Client: My target is the HTH arsR-type domain-containing protein from Streptomyces. The site mixes nonpolar leucines and prolines with polar and charged groups, so a nanobody must cover greasy patches without burying polar atoms unpaired.
The target sequence, possibly one domain of the protein, is MHAVQEPPDVVFLPVRTTTAPFEDAEVGAMVAMLKTLGGPIRVRLLQTLALQELSVGELTERVGVHYAAVSQSLTRLRAAGLVTARRSGNRLLYRTTNPHLPSLLATVLHLAAHAAPPEPDNLRDHH
The starting nanobody is QVQLQESGGGLVQAGGSLRLSCAASGNIVLLAVMGWYRQAPGKEREFVAAILINGFTGYADSVKGRFTISRDNAKNTVYLQMNSLKPEDTAVYYCASGNRKYWGQGTQVTVSS

Predicted structure:
């Protein structure tokens, strides 16, 4: 058994003014966002950029992956509206766009850390 | 929807230490990342250090090994321990949250040679 530090309090997202189920378009947008977030390089880039504006070269050093993979991942994140870039002299500096994103990442990490281990196959019995 | 209040600045001789505090209140979602920036006269505001609510940290290269950021989530307070201070560290230090949308009023740090 390992001790798991409790993450911060549950993230409070803006509440809709109605209690209706999500619309189909909203569900589609949520799924697209989760798919965008669901890459290991993209998660590491977002965690790093949540702290600091950085260039592609700096991100490559921090994340430890090839320059082309970082650049391609940033293009995808930028297209999804999750990062933006600004010029500072001759450098292009990236940053996250949404202040709710760091809280989301922390919550997902907490969920992953508290997931039950998979049962061994010889113990599973499905009807 | 966030209020940030810095404290702990002052005058210190080179080689000395100071500890800055940033007390935060408001929407806790917007406090998931908090950081320190600084601005010397005639220069642009620059990143110093930041900390995520789960404790993950990042530092500017110029302060790595000398400065330590920490947070107390029960008090919604972020600290910057500044050791081995140099005259080049002289600046107004600002606390910020989120994507740099919310800022405190700043606290002056002056390092004399």

Consultant: The structures and binding effects I describe all come from computation, not measurement. Numbering is sequential along each chain, without an antibody scheme. At the start, the binder's CDR1 rests on target Pro99, His100, Pro102 and Ser103, and its CDR2 on target Gln47 and Leu51. Framework Phe47 meets target Leu51 and Gln52, while Asn99 in CDR3 hydrogen-bonds to the backbone of target Thr97.

Client: In CDR2, binder Leu52 packs against target Leu51, which binder Thr57 only grazes. What about arginine in place of Leu52 and proline in place of Thr57?

Consultant: Predicted binding is far weaker, and the mutant has no reliable placement on the target. Arginine may bring charge onto a nonpolar patch, or proline may distort the backbone, but I can't separate the two. The parent sequence, meaning the best so far, stays.

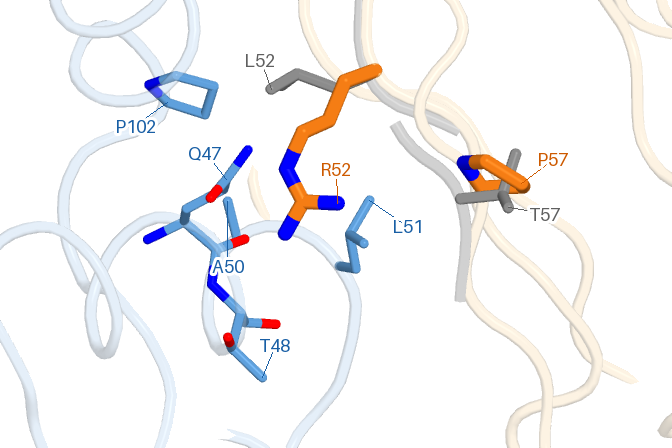
Arginine in place of Leu52 and proline in place of Thr57, laid onto the parent's pose near target Leu51 and Pro102, with old side chains gray, new ones orange and target residues blue. These views use one predicted model apiece and draw its polar contacts as dashes; only those that persist from model to model count as bonds in the text.

Client: Binder Asn54, also in CDR2, brushes target Leu109. What does aspartate in place of Asn54 do?

Consultant: Predicted affinity increases, and this becomes the parent sequence. Asp54 packs against target Leu109. The closer fit may help, although the contacts don't explain why a negative charge is favored beside a leucine.

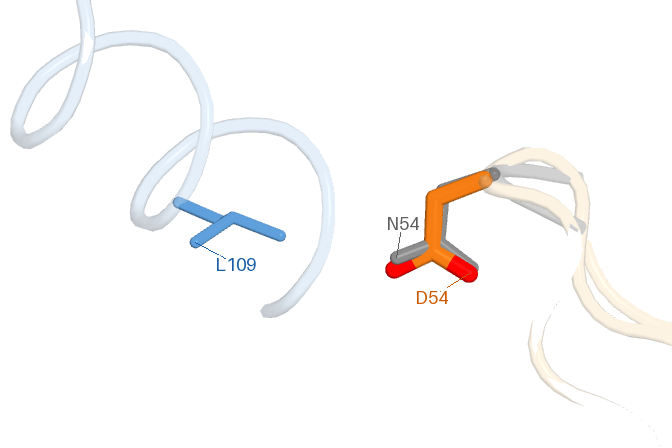
Aspartate in place of Asn54, beside target Leu109.

Client: Ala50 in the binder's CDR2 sits against target Leu51, and Arg100 in CDR3 skims target Ala50 through Glu53, Arg95 and Thr96. Suppose we put leucine in place of both Ala50 and Arg100?

Consultant: That is a far poorer predicted binder, with no dependable pose, so neither change is kept. Leucine could be too bulky where alanine fits, or ill suited to arginine's largely polar surroundings.

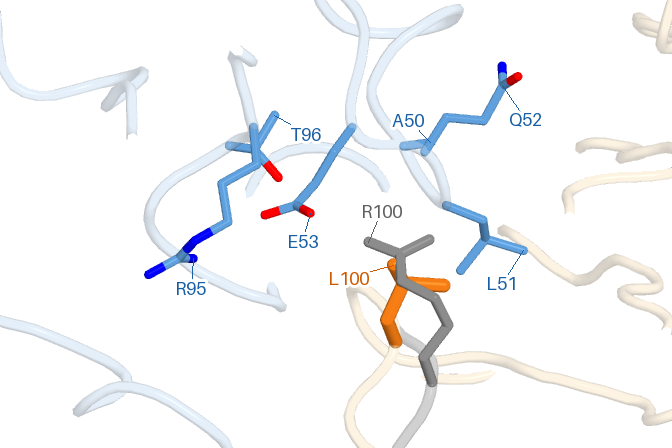
Leucine in place of Arg100, with target Ala50 through Glu53, Arg95 and Thr96.

Client: Ile53 in the binder's CDR2 lightly touches target Ala106. How does valine in place of Ile53 fare?

Consultant: Computed binding is about level, so Ile53 stays. Valine makes the same light contact, suggesting that isoleucine's extra carbon contributes little.

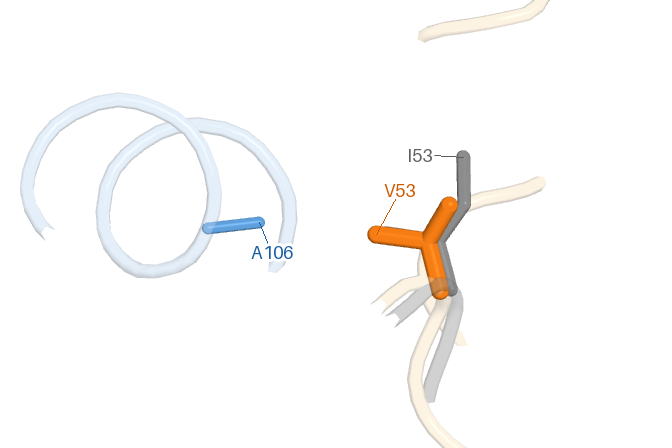
Valine in place of Ile53, near target Ala106.

Client: Binder Tyr59, at the end of CDR2, grazes target Gln52 and Arg62. What about glutamate in place of Tyr59?

Consultant: Predicted affinity is essentially unchanged, and the parent sequence stands. Glu59 retains only a faint contact with target Arg62. The opposite charges apparently don't form a useful salt bridge.

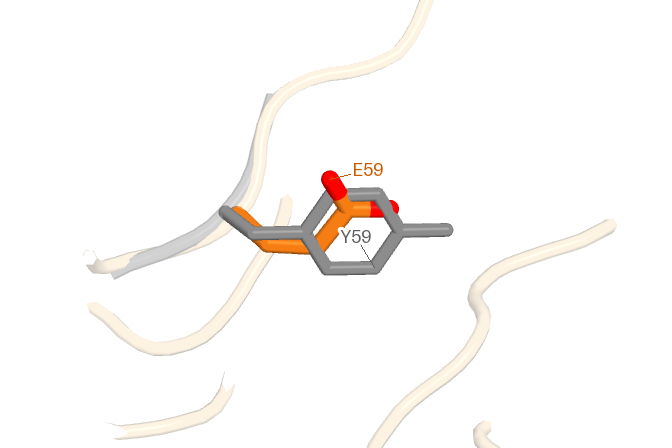
Glutamate in place of Tyr59, with no target residue near enough to draw.

Client: Binder Phe56 in CDR2 lies against target Gln47 and Leu51, while Ile53 brushes target Ala106. What follows from phenylalanine in place of Ile53 and tyrosine in place of Phe56?

Consultant: Computed binding goes down, so both are dropped. Tyr56 keeps the same partners, but Phe53 has no lasting contact with the target. The cost could come from fitting a ring at 53 or from the added hydroxyl at 56.

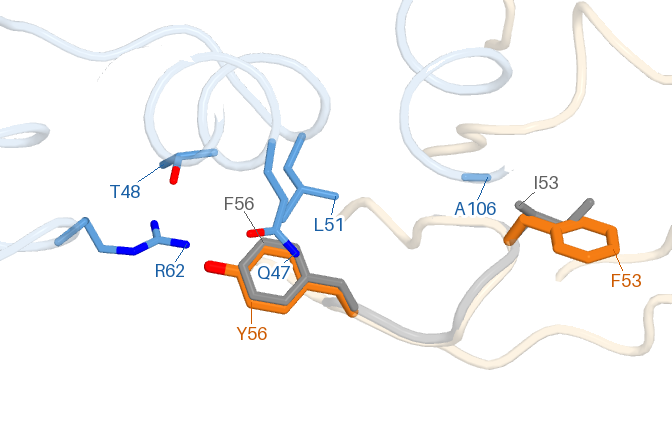
Phenylalanine in place of Ile53 and tyrosine in place of Phe56, with target Gln47, Leu51 and Ala106.

Client: In the current parent sequence, binder Asn99 packs on target Pro99 and hydrogen-bonds to target Thr96, including its backbone. And arginine in place of Asn99?

Consultant: Predicted binding is weaker, and Asn99 stays. Arg99 keeps the backbone bond and the proline contact, but brings positive charge close to target Arg95. The pose moves, and binder Leu30 comes off target Pro99. Repulsion between the arginines is a plausible cause.

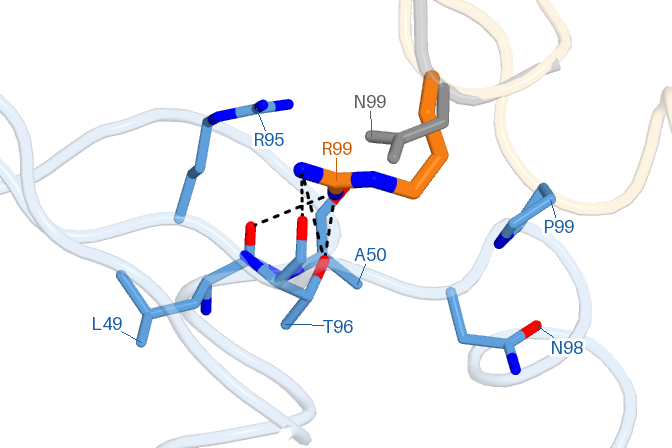
Arginine in place of Asn99, with the old binder laid onto the new pose near target Arg95, Thr96 and Pro99.

Client: Val33 in the binder's CDR1 rests on target Pro102, and Lys101 in CDR3 has no consistent target contact. What about alanine in place of Val33 and glutamate in place of Lys101?

Consultant: This mutant is a far better predicted binder and becomes the parent sequence. Ala33 still packs on target Pro102, and Glu101 makes no regular contact. Binder Leu52 now also reaches target Ala50, though binder Asn99 loses a hydrogen bond to target Thr96. A smaller residue at 33 may let the surfaces settle closer, and the charge reversal may help at a distance. Neither change can take the credit alone.

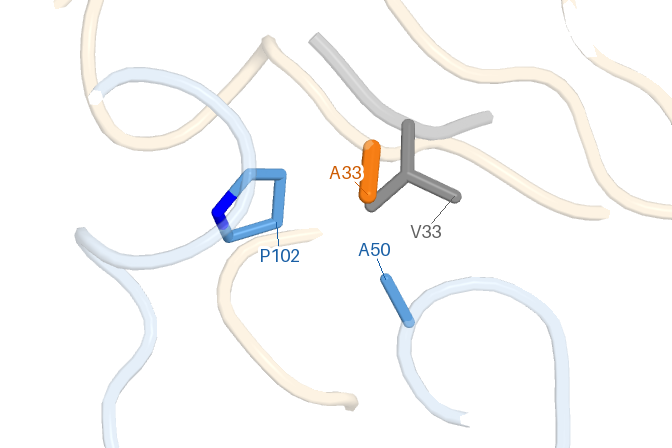
Alanine in place of Val33, beside target Ala50 and Pro102.

Client: Binder Thr57 just reaches target Leu51. What does alanine in place of Thr57 do?

Consultant: Predicted binding holds steady, so Thr57 remains. Alanine grazes the same leucine, and threonine's hydroxyl seems dispensable.

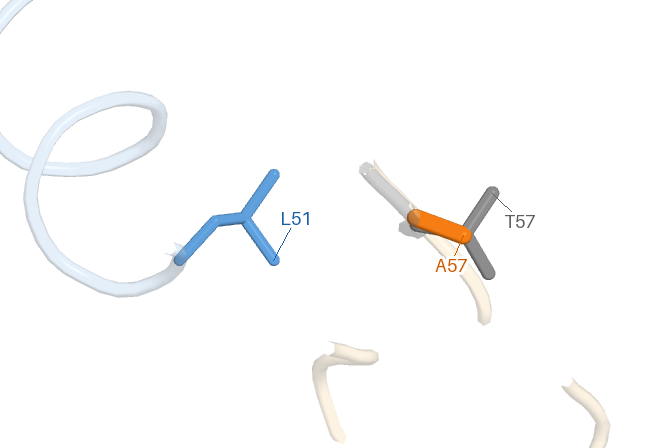
Alanine in place of Thr57, near target Leu51.

Client: Binder Asp54 now touches target Gln47 and Leu109 only lightly. How about phenylalanine in place of Asp54?

Consultant: Predicted affinity decreases, and we keep aspartate. The ring packs against target Gln47, Leu105, Ala106 and Leu109, so the contacts don't explain the drop. Since aspartate outperforms both asparagine and phenylalanine, its charge may matter more than added nonpolar surface.

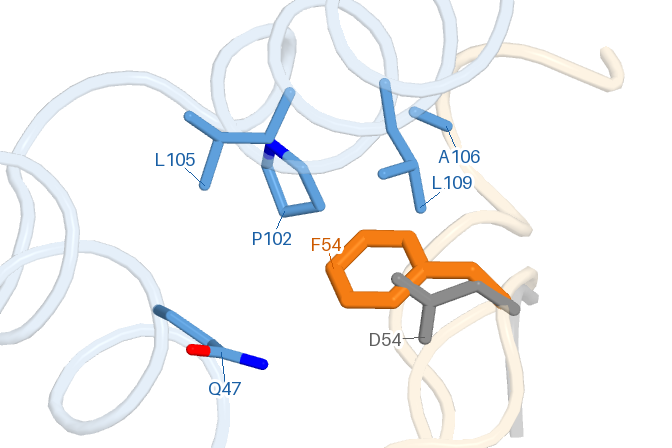
Phenylalanine in place of Asp54, among target Gln47, Leu105, Ala106 and Leu109.

Client: Binder Tyr59 still skims target Gln52 and Arg62. What does glutamate in place of Tyr59 do in this parent sequence?

Consultant: Computed binding hardly moves, and it isn't adopted. Glu59 again only brushes target Arg62, so this position looks peripheral in both backgrounds.

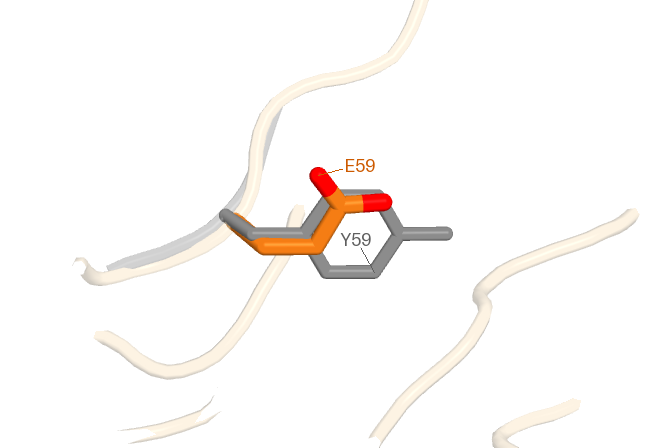
Glutamate in place of Tyr59, without any target residue in drawing range.

Client: Binder Leu52 covers target Ala50 and Leu51. What happens with asparagine in place of Leu52?

Consultant: It is a poorer predicted binder, so leucine stays. The binder repositions, with Asn52 packing on target Pro102 and hydrogen-bonding to its backbone. Binder Asp54 settles against target Ala106 and Leu109, and binder Tyr59 gains a backbone hydrogen bond with target Arg62. These gains apparently can't replace leucine's fit on the nonpolar patch.

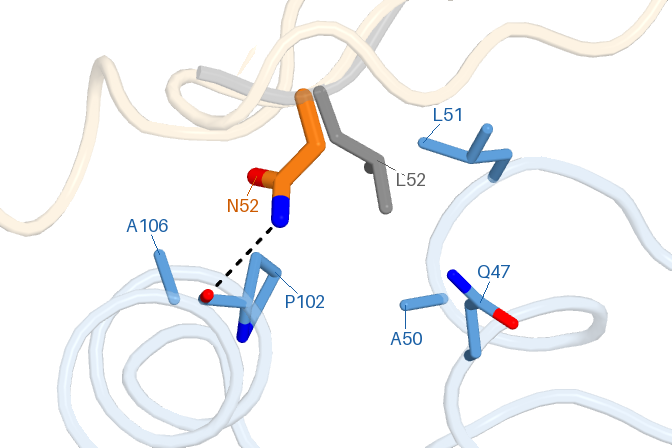
Asparagine in place of Leu52, with target Ala50, Leu51 and Pro102.

Client: Binder Ile51 in CDR2 grazes target Leu51, next to binder Leu52 on target Ala50 and Leu51. Consider glutamine in place of Ile51 and isoleucine in place of Leu52.

Consultant: Predicted binding is weaker, and neither is carried forward. Both new residues keep the old partners, so the contacts offer no explanation. Glutamine might unsettle the loop's support, or isoleucine's earlier branch might fit less well.

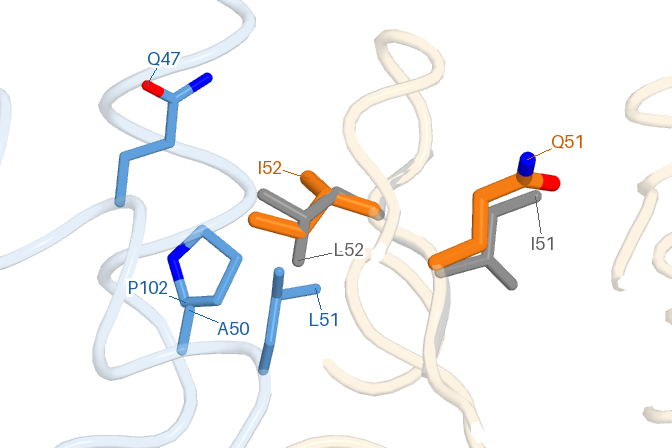
Glutamine in place of Ile51 and isoleucine in place of Leu52, near target Ala50 and Leu51.

Client: Binder Ala33 sits on target Pro102. What about lysine in place of Ala33?

Consultant: Computed binding goes down, and alanine is retained. Lys33 still packs on the proline and adds a hydrogen bond to the backbone of target Ala50. That bond probably doesn't repay fitting a long, charged side chain into a tight nonpolar space.

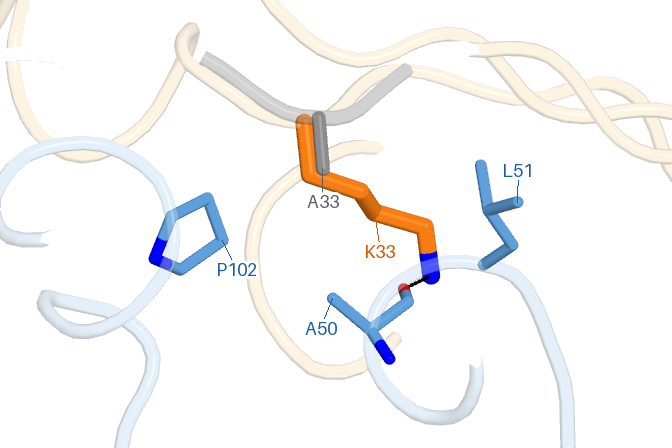
Lysine in place of Ala33, with target Ala50, Leu51 and Pro102.

Client: Binder Ile53 and Thr57 lightly touch target Ala106 and Leu51, respectively. What if we combine valine in place of Ile53 with alanine in place of Thr57?

Consultant: Predicted affinity is much the same, and the parent sequence stands. Both light contacts persist, consistent with these positions tolerating modest trimming.

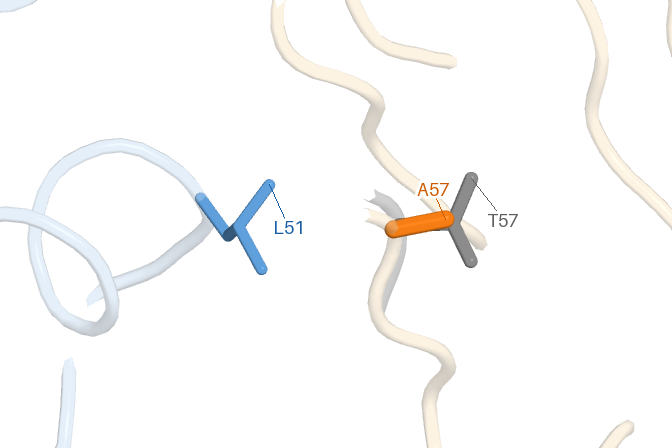
Alanine in place of Thr57, beside target Leu51.

Client: In CDR1, binder Ala32 packs against target Pro102 and Ser103, and Ala33 against Pro102. How do aspartate in place of Ala32 and leucine in place of Ala33 fare?

Consultant: Predicted binding is far weaker, with no trustworthy pose, so both alanines stay. The larger side chains may crowd the proline, and aspartate may bury an unpaired charge. Either change could be responsible.

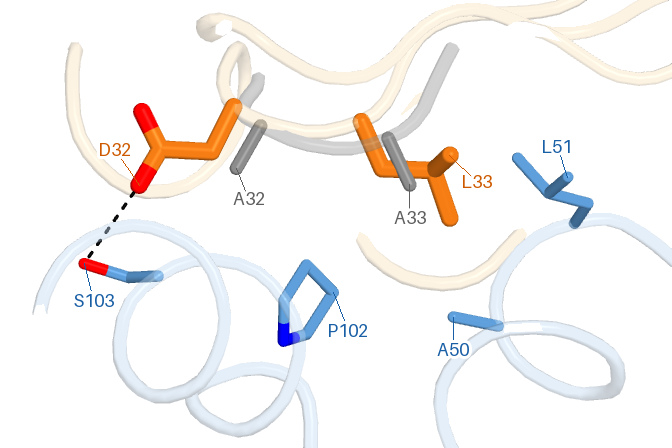
Aspartate in place of Ala32 and leucine in place of Ala33, by target Pro102 and Ser103.

Client: Binder Ile51 makes only marginal contact with target Leu51. What about leucine in place of Ile51?

Consultant: Predicted affinity decreases, so isoleucine stays. The marginal contact remains and doesn't account for the loss. Isoleucine's shape may support CDR2 from within, which could also explain the earlier result with glutamine.

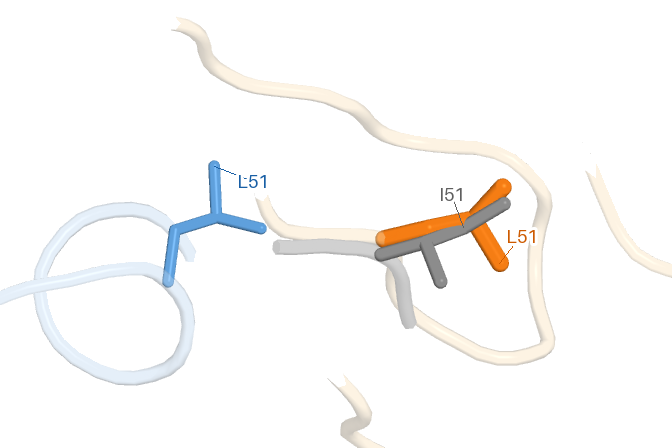
Leucine in place of Ile51, near target Leu51.

Client: Which design is best overall?

Consultant: The one with alanine in place of Val33, aspartate in place of Asn54 and glutamate in place of Lys101. Its predicted binding is far stronger than the starting nanobody's, though the modelled interface is only moderately certain.
Its sequence is QVQLQESGGGLVQAGGSLRLSCAASGNIVLLAAMGWYRQAPGKEREFVAAILIDGFTGYADSVKGRFTISRDNAKNTVYLQMNSLKPEDTAVYYCASGNREYWGQGTQVTVSS

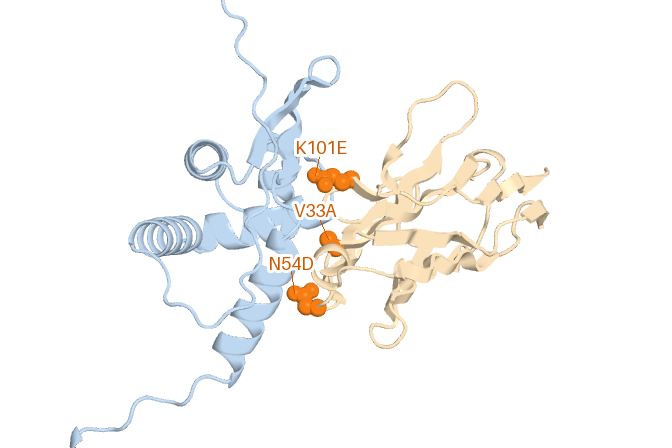
The whole final complex, with the target pale blue, the binder pale orange and the side chains that differ from the start as orange spheres.

Client: So what does this target want from a binder?

Consultant: The predictions favor a close fit over two nonpolar patches. Around target Pro102, they favor small residues at binder 32 and 33, with Val29 and Leu30 covering target His100 and Pro99. Around target Leu51, they favor the binder's Ala50, Leu52 and Phe56, with Ile51 preserved alongside. Binder Asn99 supplies neutral hydrogen bonds to the backbone of target Thr96 and Thr97. Aspartate is preferred at 54, and glutamate at 101 is supported only together with Ala33. Binder positions 53, 57 and 59 tolerate some changes without benefit.

The predictions argue against a long or charged residue at 33, a polar one at 52, a ring at 54, and extra positive charge near target Arg95. Like charges still lie close, binder Arg100 by target Arg95 and binder Lys64 by target Arg62, but no mutant shows that removing them helps. At this site, additional contacts alone don't ensure stronger predicted binding.